# Mutating a nanobody against a phage tail assembly chaperone-like protein

The target was a phage tail assembly chaperone-like domain-containing protein from Sphaerotilaceae, possibly a single domain of it.

Target sequence: MNKTWLFYDAVSGVFRPGSMSLPDEQTVADNTPPGHVATDMDADPWTQRMDVATGLLVPYQRPAVLQVLDAPTARAKRDELLAACDWVVTRAYERGQPVPADWATYRQALRDWPSQPGWPDAPLPSPPPAP

Starting nanobody, numbered sequentially along the chain rather than by an antibody scheme: QVQLQESGGGLVQAGGSLRLSCAASGRTDSLPGMGWFRQAPGKEREFVTAITLIGGITNYADSVKGRFTISRDNAKNTAYLQMNSLKPEDTAVYYCAGFRRIYTRSDGPYAYWGQGTQVTVSS

Co-folded model of the target and the binder:
Amino acid sequence: MNKTWLFYDAVSGVFRPGSMSLPDEQTVADNTPPGHVATDMDADPWTQRMDVATGLLVPYQRPAVLQVLDAPTARAKRDELLAACDWVVTRAYERGQPVPADWATYRQALRDWPSQPGWPDAPLPSPPPAP
Amino acid sequence: QVQLQESGGGLVQAGGSLRLSCAASGRTDSLPGMGWFRQAPGKEREFVTAITLIGGITNYADSVKGRFTISRDNAKNTAYLQMNSLKPEDTAVYYCAGFRRIYTRSDGPYAYWGQGTQVTVSS
Repeated sequence: MNKTWLFYDAVSGVFRPGSMSLPDEQTVADNTPPGHVATDMDADPWTQRMDVATGLLVPYQRPAVLQVLDAPTARAKRDELLAACDWVVTRAYERGQPVPADWATYRQALRDWPSQPGWPDAPLPSPPPAP
Repeated sequence: QVQLQESGGGLVQAGGSLRLSCAASGRTDSLPGMGWFRQAPGKEREFVTAITLIGGITNYADSVKGRFTISRDNAKNTAYLQMNSLKPEDTAVYYCAGFRRIYTRSDGPYAYWGQGTQVTVSS
């Protein structure tokens, strides 16, 4: 069974955007960028970094330059966030119910994010509290 | 496996300088980076500095920033710690450490540790 892996710079603790679903440690090692560490910890690369002294996740204000380095990376993050909450839509459908209003609003904000003034510098939409 | 060997510790007067070396051997081609920790008597081990072996990204504890410099020589698989303007509070056993390539929640982020080298700074 695959696990989701993130990669952070071994010294700064800053995560690369994106994740990989990989089956075993050898494949993880083969896909780990130079100078990076692979982790299966559940982290948000946009709002957290690794504190490399302690091995704990800490809040991180990603510099605007890193957030705006390319639009495809921002679009990939948006697509990842939509996929991560697809289950909300599927669950509502199976129950014969509408998508909860807060989740519908969030998902629409994600779809509209690339259209915001100043994108990809525009603020990333925040998800509702977990159900 | 990776083995780490420190050298260069010793006794120095306050205001002086020392240079520590950490030679890595074994399967070193997979190390993401190396760093230094220190432990004074009666205190917990604390982070001092680290460097990536590719790209040369560095990180320093606030207590040593501006006084200590980490560098590497990849041909020799060696990290160096240049310690300037030494203070008595820098007195500690200094440990070289190597990062894990794969870090899971149940382990610390460092896989390899040297035996330690004593640095003593007299007033």

All structures and binding effects described here were computed, and none was measured.

## P109V

The P109V mutant, in the nanobody's CDR3, scored below the starting design. Pro109 had rested against target Thr54 and Gly55, whereas the valine mutant could not be placed reliably on the target. Proline restricts the backbone, so its ring may have helped to shape the loop as well as supplying a contact. The starting design remained the current lead.

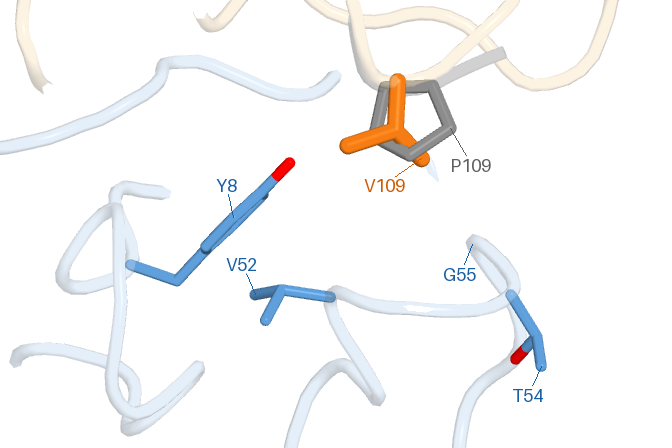
The P109V site with target Tyr8, Val52, Thr54 and Gly55, showing the old side chain in gray, the new one in orange and target residues in blue. Throughout, dashed lines are the polar contacts of just the one model drawn; the text counts only contacts that most of the models share.

## R100L

R100L, also in CDR3, was predicted to be harmful. Arg100 had only grazed target Val37, yet with leucine in its place the binding mode became uncertain. So slight a contact did not explain the result, and the arginine was retained.

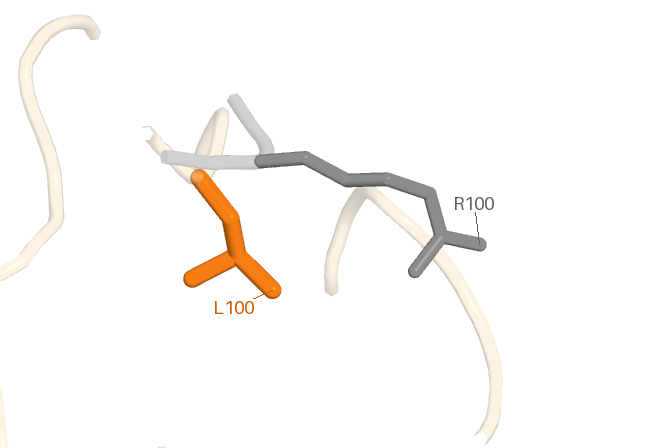
R100L laid onto the earlier design's pose, with no target residue near enough to be drawn.

## I57Y

Introducing I57Y into CDR2 gave a mutant that scored below the current lead. Ile57 had made a nonpolar contact with target Val11, and no dependable arrangement emerged for the tyrosine mutant. A long aromatic side chain may have fitted poorly where a compact aliphatic one had served.

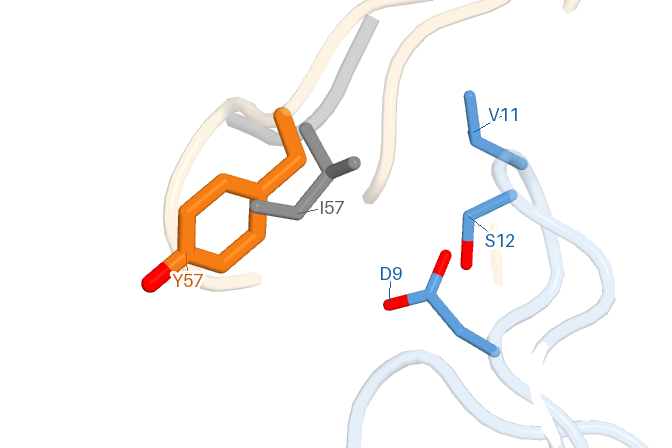
The I57Y site with target Asp9, Val11 and Ser12.

## R101L

The CDR3 mutation R101L was predicted to be helpful, and this mutant became the current lead. Arg101 had lain against target Ala29 while its backbone hydrogen-bonded to that of target Ala38. Leucine preserved both interactions and added contact with target Thr32. The arginine had shown no charged partner, so a nonpolar side chain probably suited the methyl groups of alanine and threonine better.

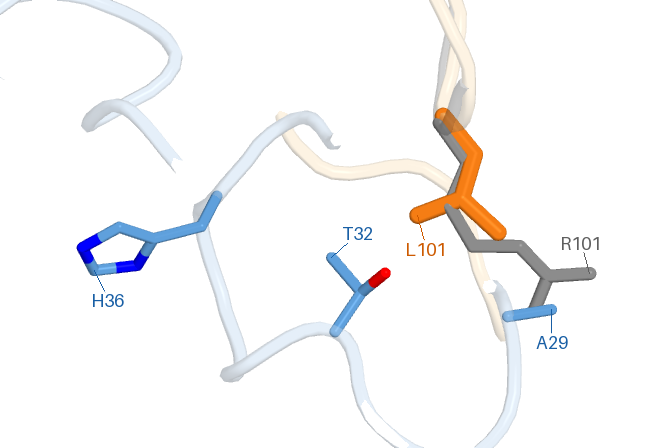
The R101L site with target Ala29, Thr32 and His36.

## T104K

T104K, further along CDR3, scored about level with the current lead and was not adopted. Thr104 had touched target Trp5 and Asp40. Lysine gave up those contacts and instead lay against target Glu25, forming a salt bridge with it. The exchange appeared to be an even one, perhaps because ion pairs at a protein surface must compete with water.

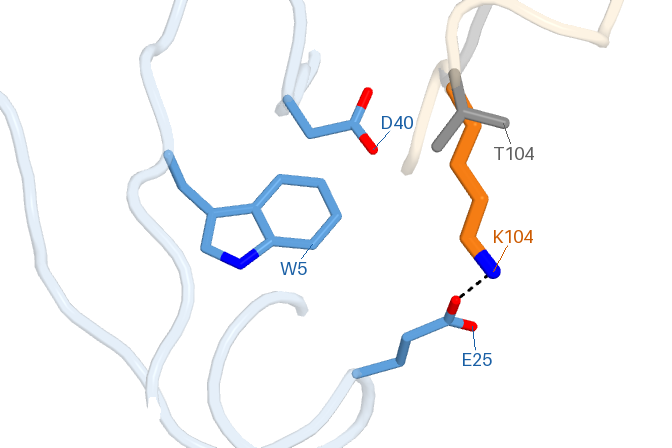
The T104K site with target Trp5, Glu25 and Asp40.

## L101T

With L101T, the nanobody scored below the current lead. Threonine maintained the backbone hydrogen bond to target Ala38 but lost the leucine's contacts with target Ala29 and Thr32. The shorter, more polar side chain apparently could not cover this patch, which suggested that the backbone bond was only part of the position's contribution.

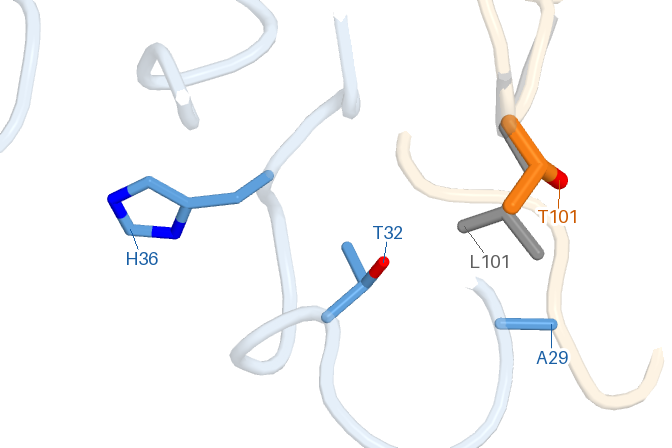
The L101T site with target Ala29, Thr32 and His36.

## I102T

The neighboring CDR3 mutation I102T was predicted to be very harmful. Ile102 had nestled between Trp5, on a target strand, and Glu25 and Val28, on a target helix. The threonine mutant had no well-defined placement. Threonine shares isoleucine's branching but is smaller and carries a hydroxyl, so the likely cost was a loss of hydrophobic bulk.

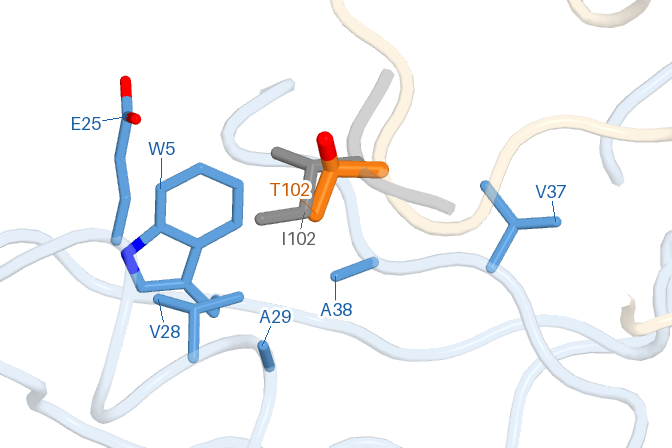
The I102T site with target Trp5, Glu25, Val28, Ala29, Val37 and Ala38.

## I54N

In CDR2, I54N was predicted to be harmless, though it offered no gain and was left out. Asparagine lay against target Pro34 just as isoleucine had. That a polar amide could stand in for a hydrocarbon suggested that this contact depended little on hydrophobicity.

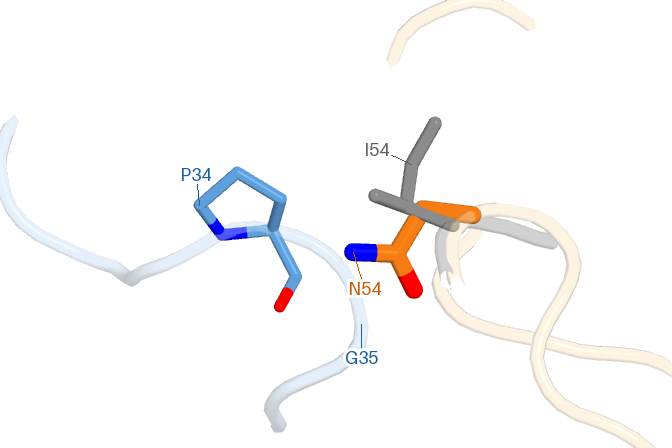
The I54N site with target Pro34 and Gly35.

## I102E

The I102E mutant scored far below the current lead. In place of the isoleucine's fit against target Trp5, Glu25 and Val28, there was no trustworthy model of the complex. Glutamate would have brought a negative charge into a largely nonpolar site, next to the target's own acidic Glu25. As with threonine, polarity seemed unwelcome here.

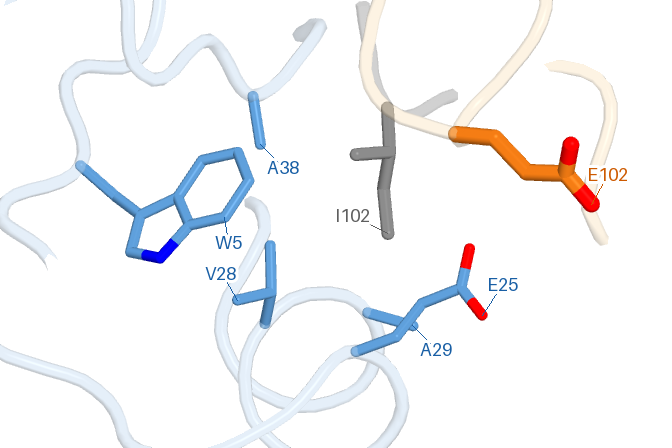
I102E laid onto the earlier design's pose, with target Trp5, Glu25, Val28, Ala29 and Ala38.

## Y103V

Y103V, in the middle of CDR3, was predicted to be harmful. Tyr103 had reached target Tyr8, Met41, Met50 and Gly55, and had hydrogen-bonded to the Gly55 backbone. Valine lost all of these and touched target Val37 instead, although its backbone still bonded to target Ala38 and Thr39. The nanobody's Arg105 also parted from target Met41. Valine was probably too short to span the site.

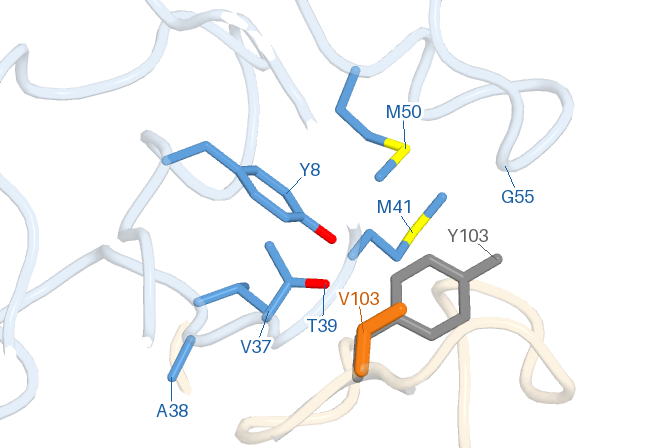
The Y103V site with target Tyr8, Val37, Ala38, Thr39, Met41, Met50 and Gly55.

## N59H

The CDR2 mutant N59H scored below the current lead. Asn59 had both leaned on target Val11 and hydrogen-bonded to its backbone, while histidine made only glancing contact. Histidine can form hydrogen bonds too, but its bulkier ring evidently did not reproduce the geometry of the amide.

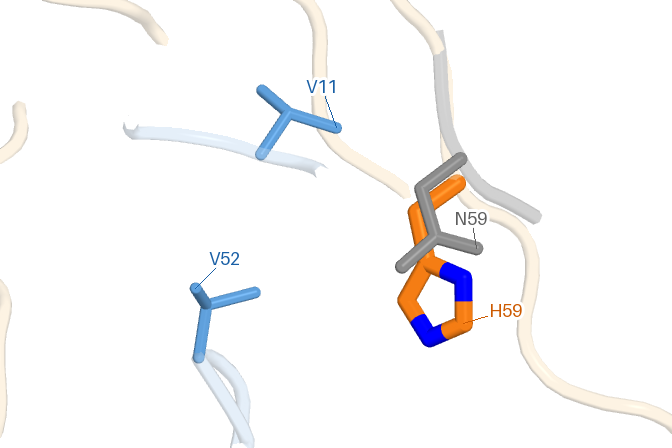
The N59H site with target Val11 and Val52.

## L101F

For L101F, the predicted effect was strongly harmful. Leucine had fitted against target Ala29 and Thr32 with its backbone bonded to target Ala38, but the phenylalanine mutant could not be positioned with any assurance. Taken with arginine and threonine, this suggested a site that preferred a medium-sized aliphatic group and had little room for a rigid ring.

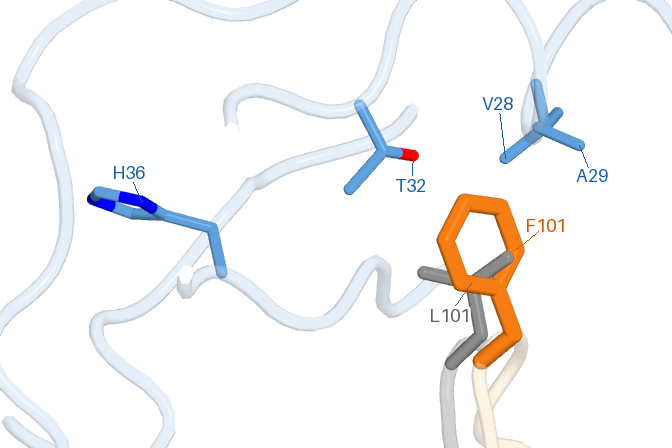
The L101F site with target Val28, Ala29, Thr32 and His36.

## T104I

T104I left the nanobody scoring far below the current lead. Threonine had contacted target Trp5 and Asp40, and with isoleucine the position of the whole binder was in doubt. Both threonine and the tolerated lysine had a polar group to offer near the target's acidic residues, which isoleucine lacked. That may have mattered, although the contacts did not account for the size of the drop.

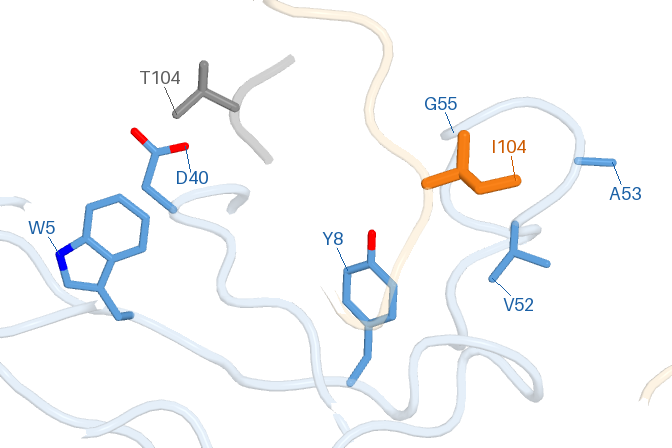
T104I laid onto the earlier design's pose, with target Trp5, Tyr8, Asp40, Val52, Ala53 and Gly55.

## Y103R

The Y103R mutant scored above the current lead and replaced it, carrying R101L along. Like tyrosine, arginine lay against target Met50 and Gly55 and hydrogen-bonded to the Gly55 backbone, while its own backbone bonded to target Ala38 and Thr39. It no longer touched target Met41, but the contact with target Tyr8 became a hydrogen bond. A long side chain ending in hydrogen-bond donors thus seemed well matched to the site.

Other contacts shifted too, and may have contributed. The nanobody's framework Phe47 gained contact with target Val52, its Ile102 reached target Ala29, and its Arg105 backbone bonded to target Asp40, while its Thr104 drew away from that aspartate.

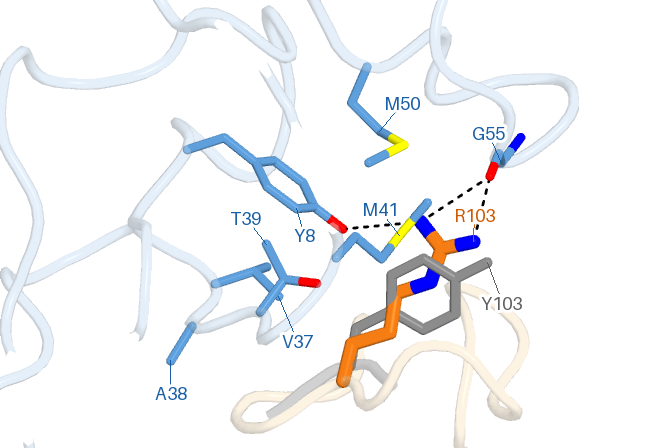
The Y103R site with target Tyr8, Val37, Ala38, Thr39, Met41, Met50 and Gly55.

## Y110I

Y110I, late in CDR3, was predicted to be harmless but no improvement, so the tyrosine stayed. Tyr110 had hydrogen-bonded to the backbone of target Val52, whereas isoleucine made no persistent contact. Meanwhile Pro32, in the nanobody's CDR1, gained contact with target Ala10. Either the hydrogen bond was worth little or the new contact offset its loss.

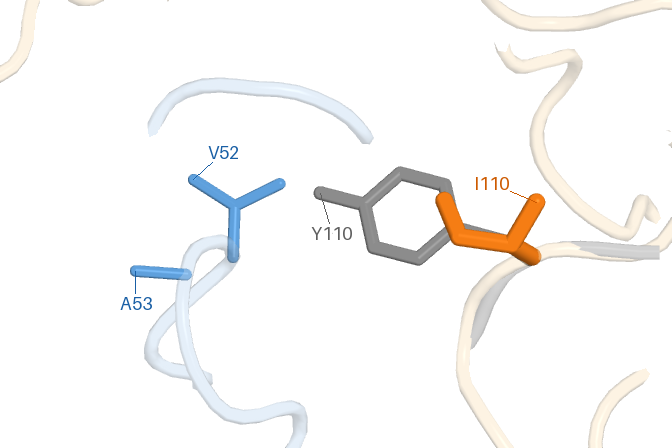
The Y110I site with target Val52 and Ala53.

## I102T alongside R101L and Y103R

Made again in the lead that now carried Arg103, I102T scored far below it. This time the contacts could be compared: isoleucine had touched target Trp5, Glu25, Val28 and Ala29, while threonine kept only Trp5. Losing contact with the helix supported the inference that this position needed enough nonpolar bulk to bridge helix and strand.

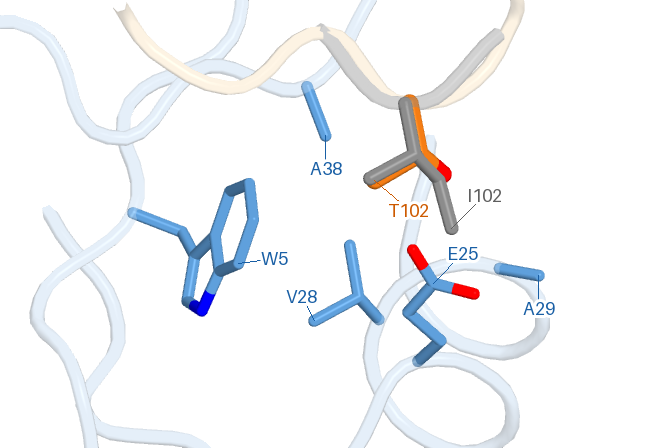
The I102T site with target Trp5, Glu25, Val28, Ala29 and Ala38.

## T104Y

T104Y was predicted to be helpful and joined R101L and Y103R in the current lead. Thr104 had by then only brushed target Trp5 and Asp40. Tyrosine lay against both, extended to target Glu25 and hydrogen-bonded to it. It plausibly combined a broad contact surface with the polar tip that isoleucine had lacked, reaching the glutamate without leaving the tryptophan as lysine had.

Elsewhere, the nanobody's Asn59 gained contact with target Val52 and its Arg105 with target Asp40, while its Arg103 lost contact with target Met50.

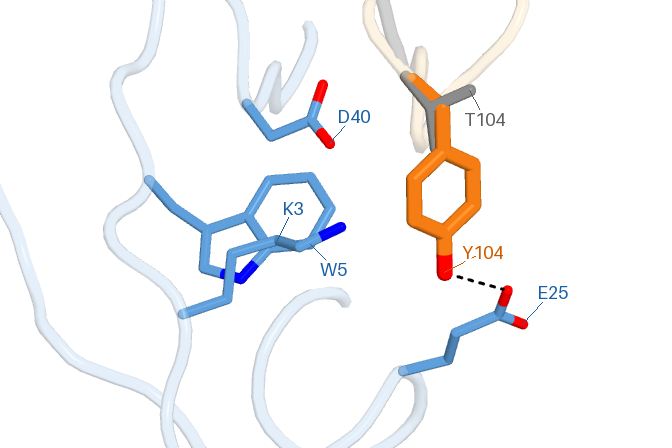
The T104Y site with target Lys3, Trp5, Glu25 and Asp40.

## R103G

The R103G mutant scored far below the current lead. Glycine retained the backbone bond to target Ala38 but lost the arginine's hydrogen bonds to target Tyr8, Thr39 and Gly55. The nanobody also seemed to shift: its Phe47 and Asn59 left target Val52 and its Ala50 left target Val11, while Asn59 settled against Val11 and its Phe99 met target Val37. As with valine, lost reach was a likely cause, perhaps compounded by a more flexible loop.

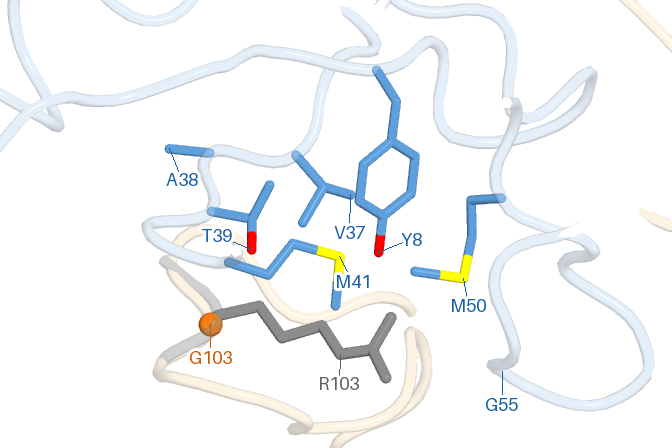
The R103G site with target Tyr8, Val37, Ala38, Thr39, Met41, Met50 and Gly55.

## The final design and the target's preferences

The best design carried R101L, Y103R and T104Y. It scored far above the starting nanobody, and its interface was predicted with confidence.

Final sequence: QVQLQESGGGLVQAGGSLRLSCAASGRTDSLPGMGWFRQAPGKEREFVTAITLIGGITNYADSVKGRFTISRDNAKNTAYLQMNSLKPEDTAVYYCAGFRLIRYRSDGPYAYWGQGTQVTVSS

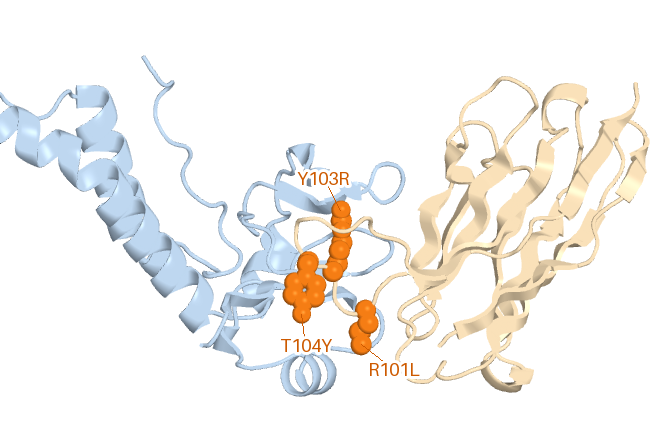
The whole final complex, with the target in pale blue, the nanobody in pale orange and the side chains changed by R101L, Y103R and T104Y as orange spheres.

The predictions favored a CDR3 whose backbone bonded to target Ala38 and Thr39, with distinct side chains at nanobody positions 101 to 104. Position 101 did best with a medium-sized aliphatic residue against target Ala29 and Thr32. Position 102 called for isoleucine's hydrophobic bulk between target Trp5 and the helix bearing Val28. Position 103 preferred a long hydrogen-bond donor reaching target Tyr8 and Gly55, and position 104 an aromatic ring with a polar tip for target Trp5, Asp40 and Glu25. Beside these, the nanobody's Arg105 formed a salt bridge with target Asp40 in the final model, though it was never mutated.

Around target Val11, the predictions favored keeping the nanobody's compact Ile57 and hydrogen-bonding Asn59 over the ring-bearing replacements tried. Its Arg100 and Pro109 were also best left in place, whereas positions 54 and 110 each tolerated a substitution. The changes to avoid, by these predictions, were threonine or phenylalanine at 101, polar or acidic residues at 102, short side chains at 103 and the wholly nonpolar isoleucine at 104.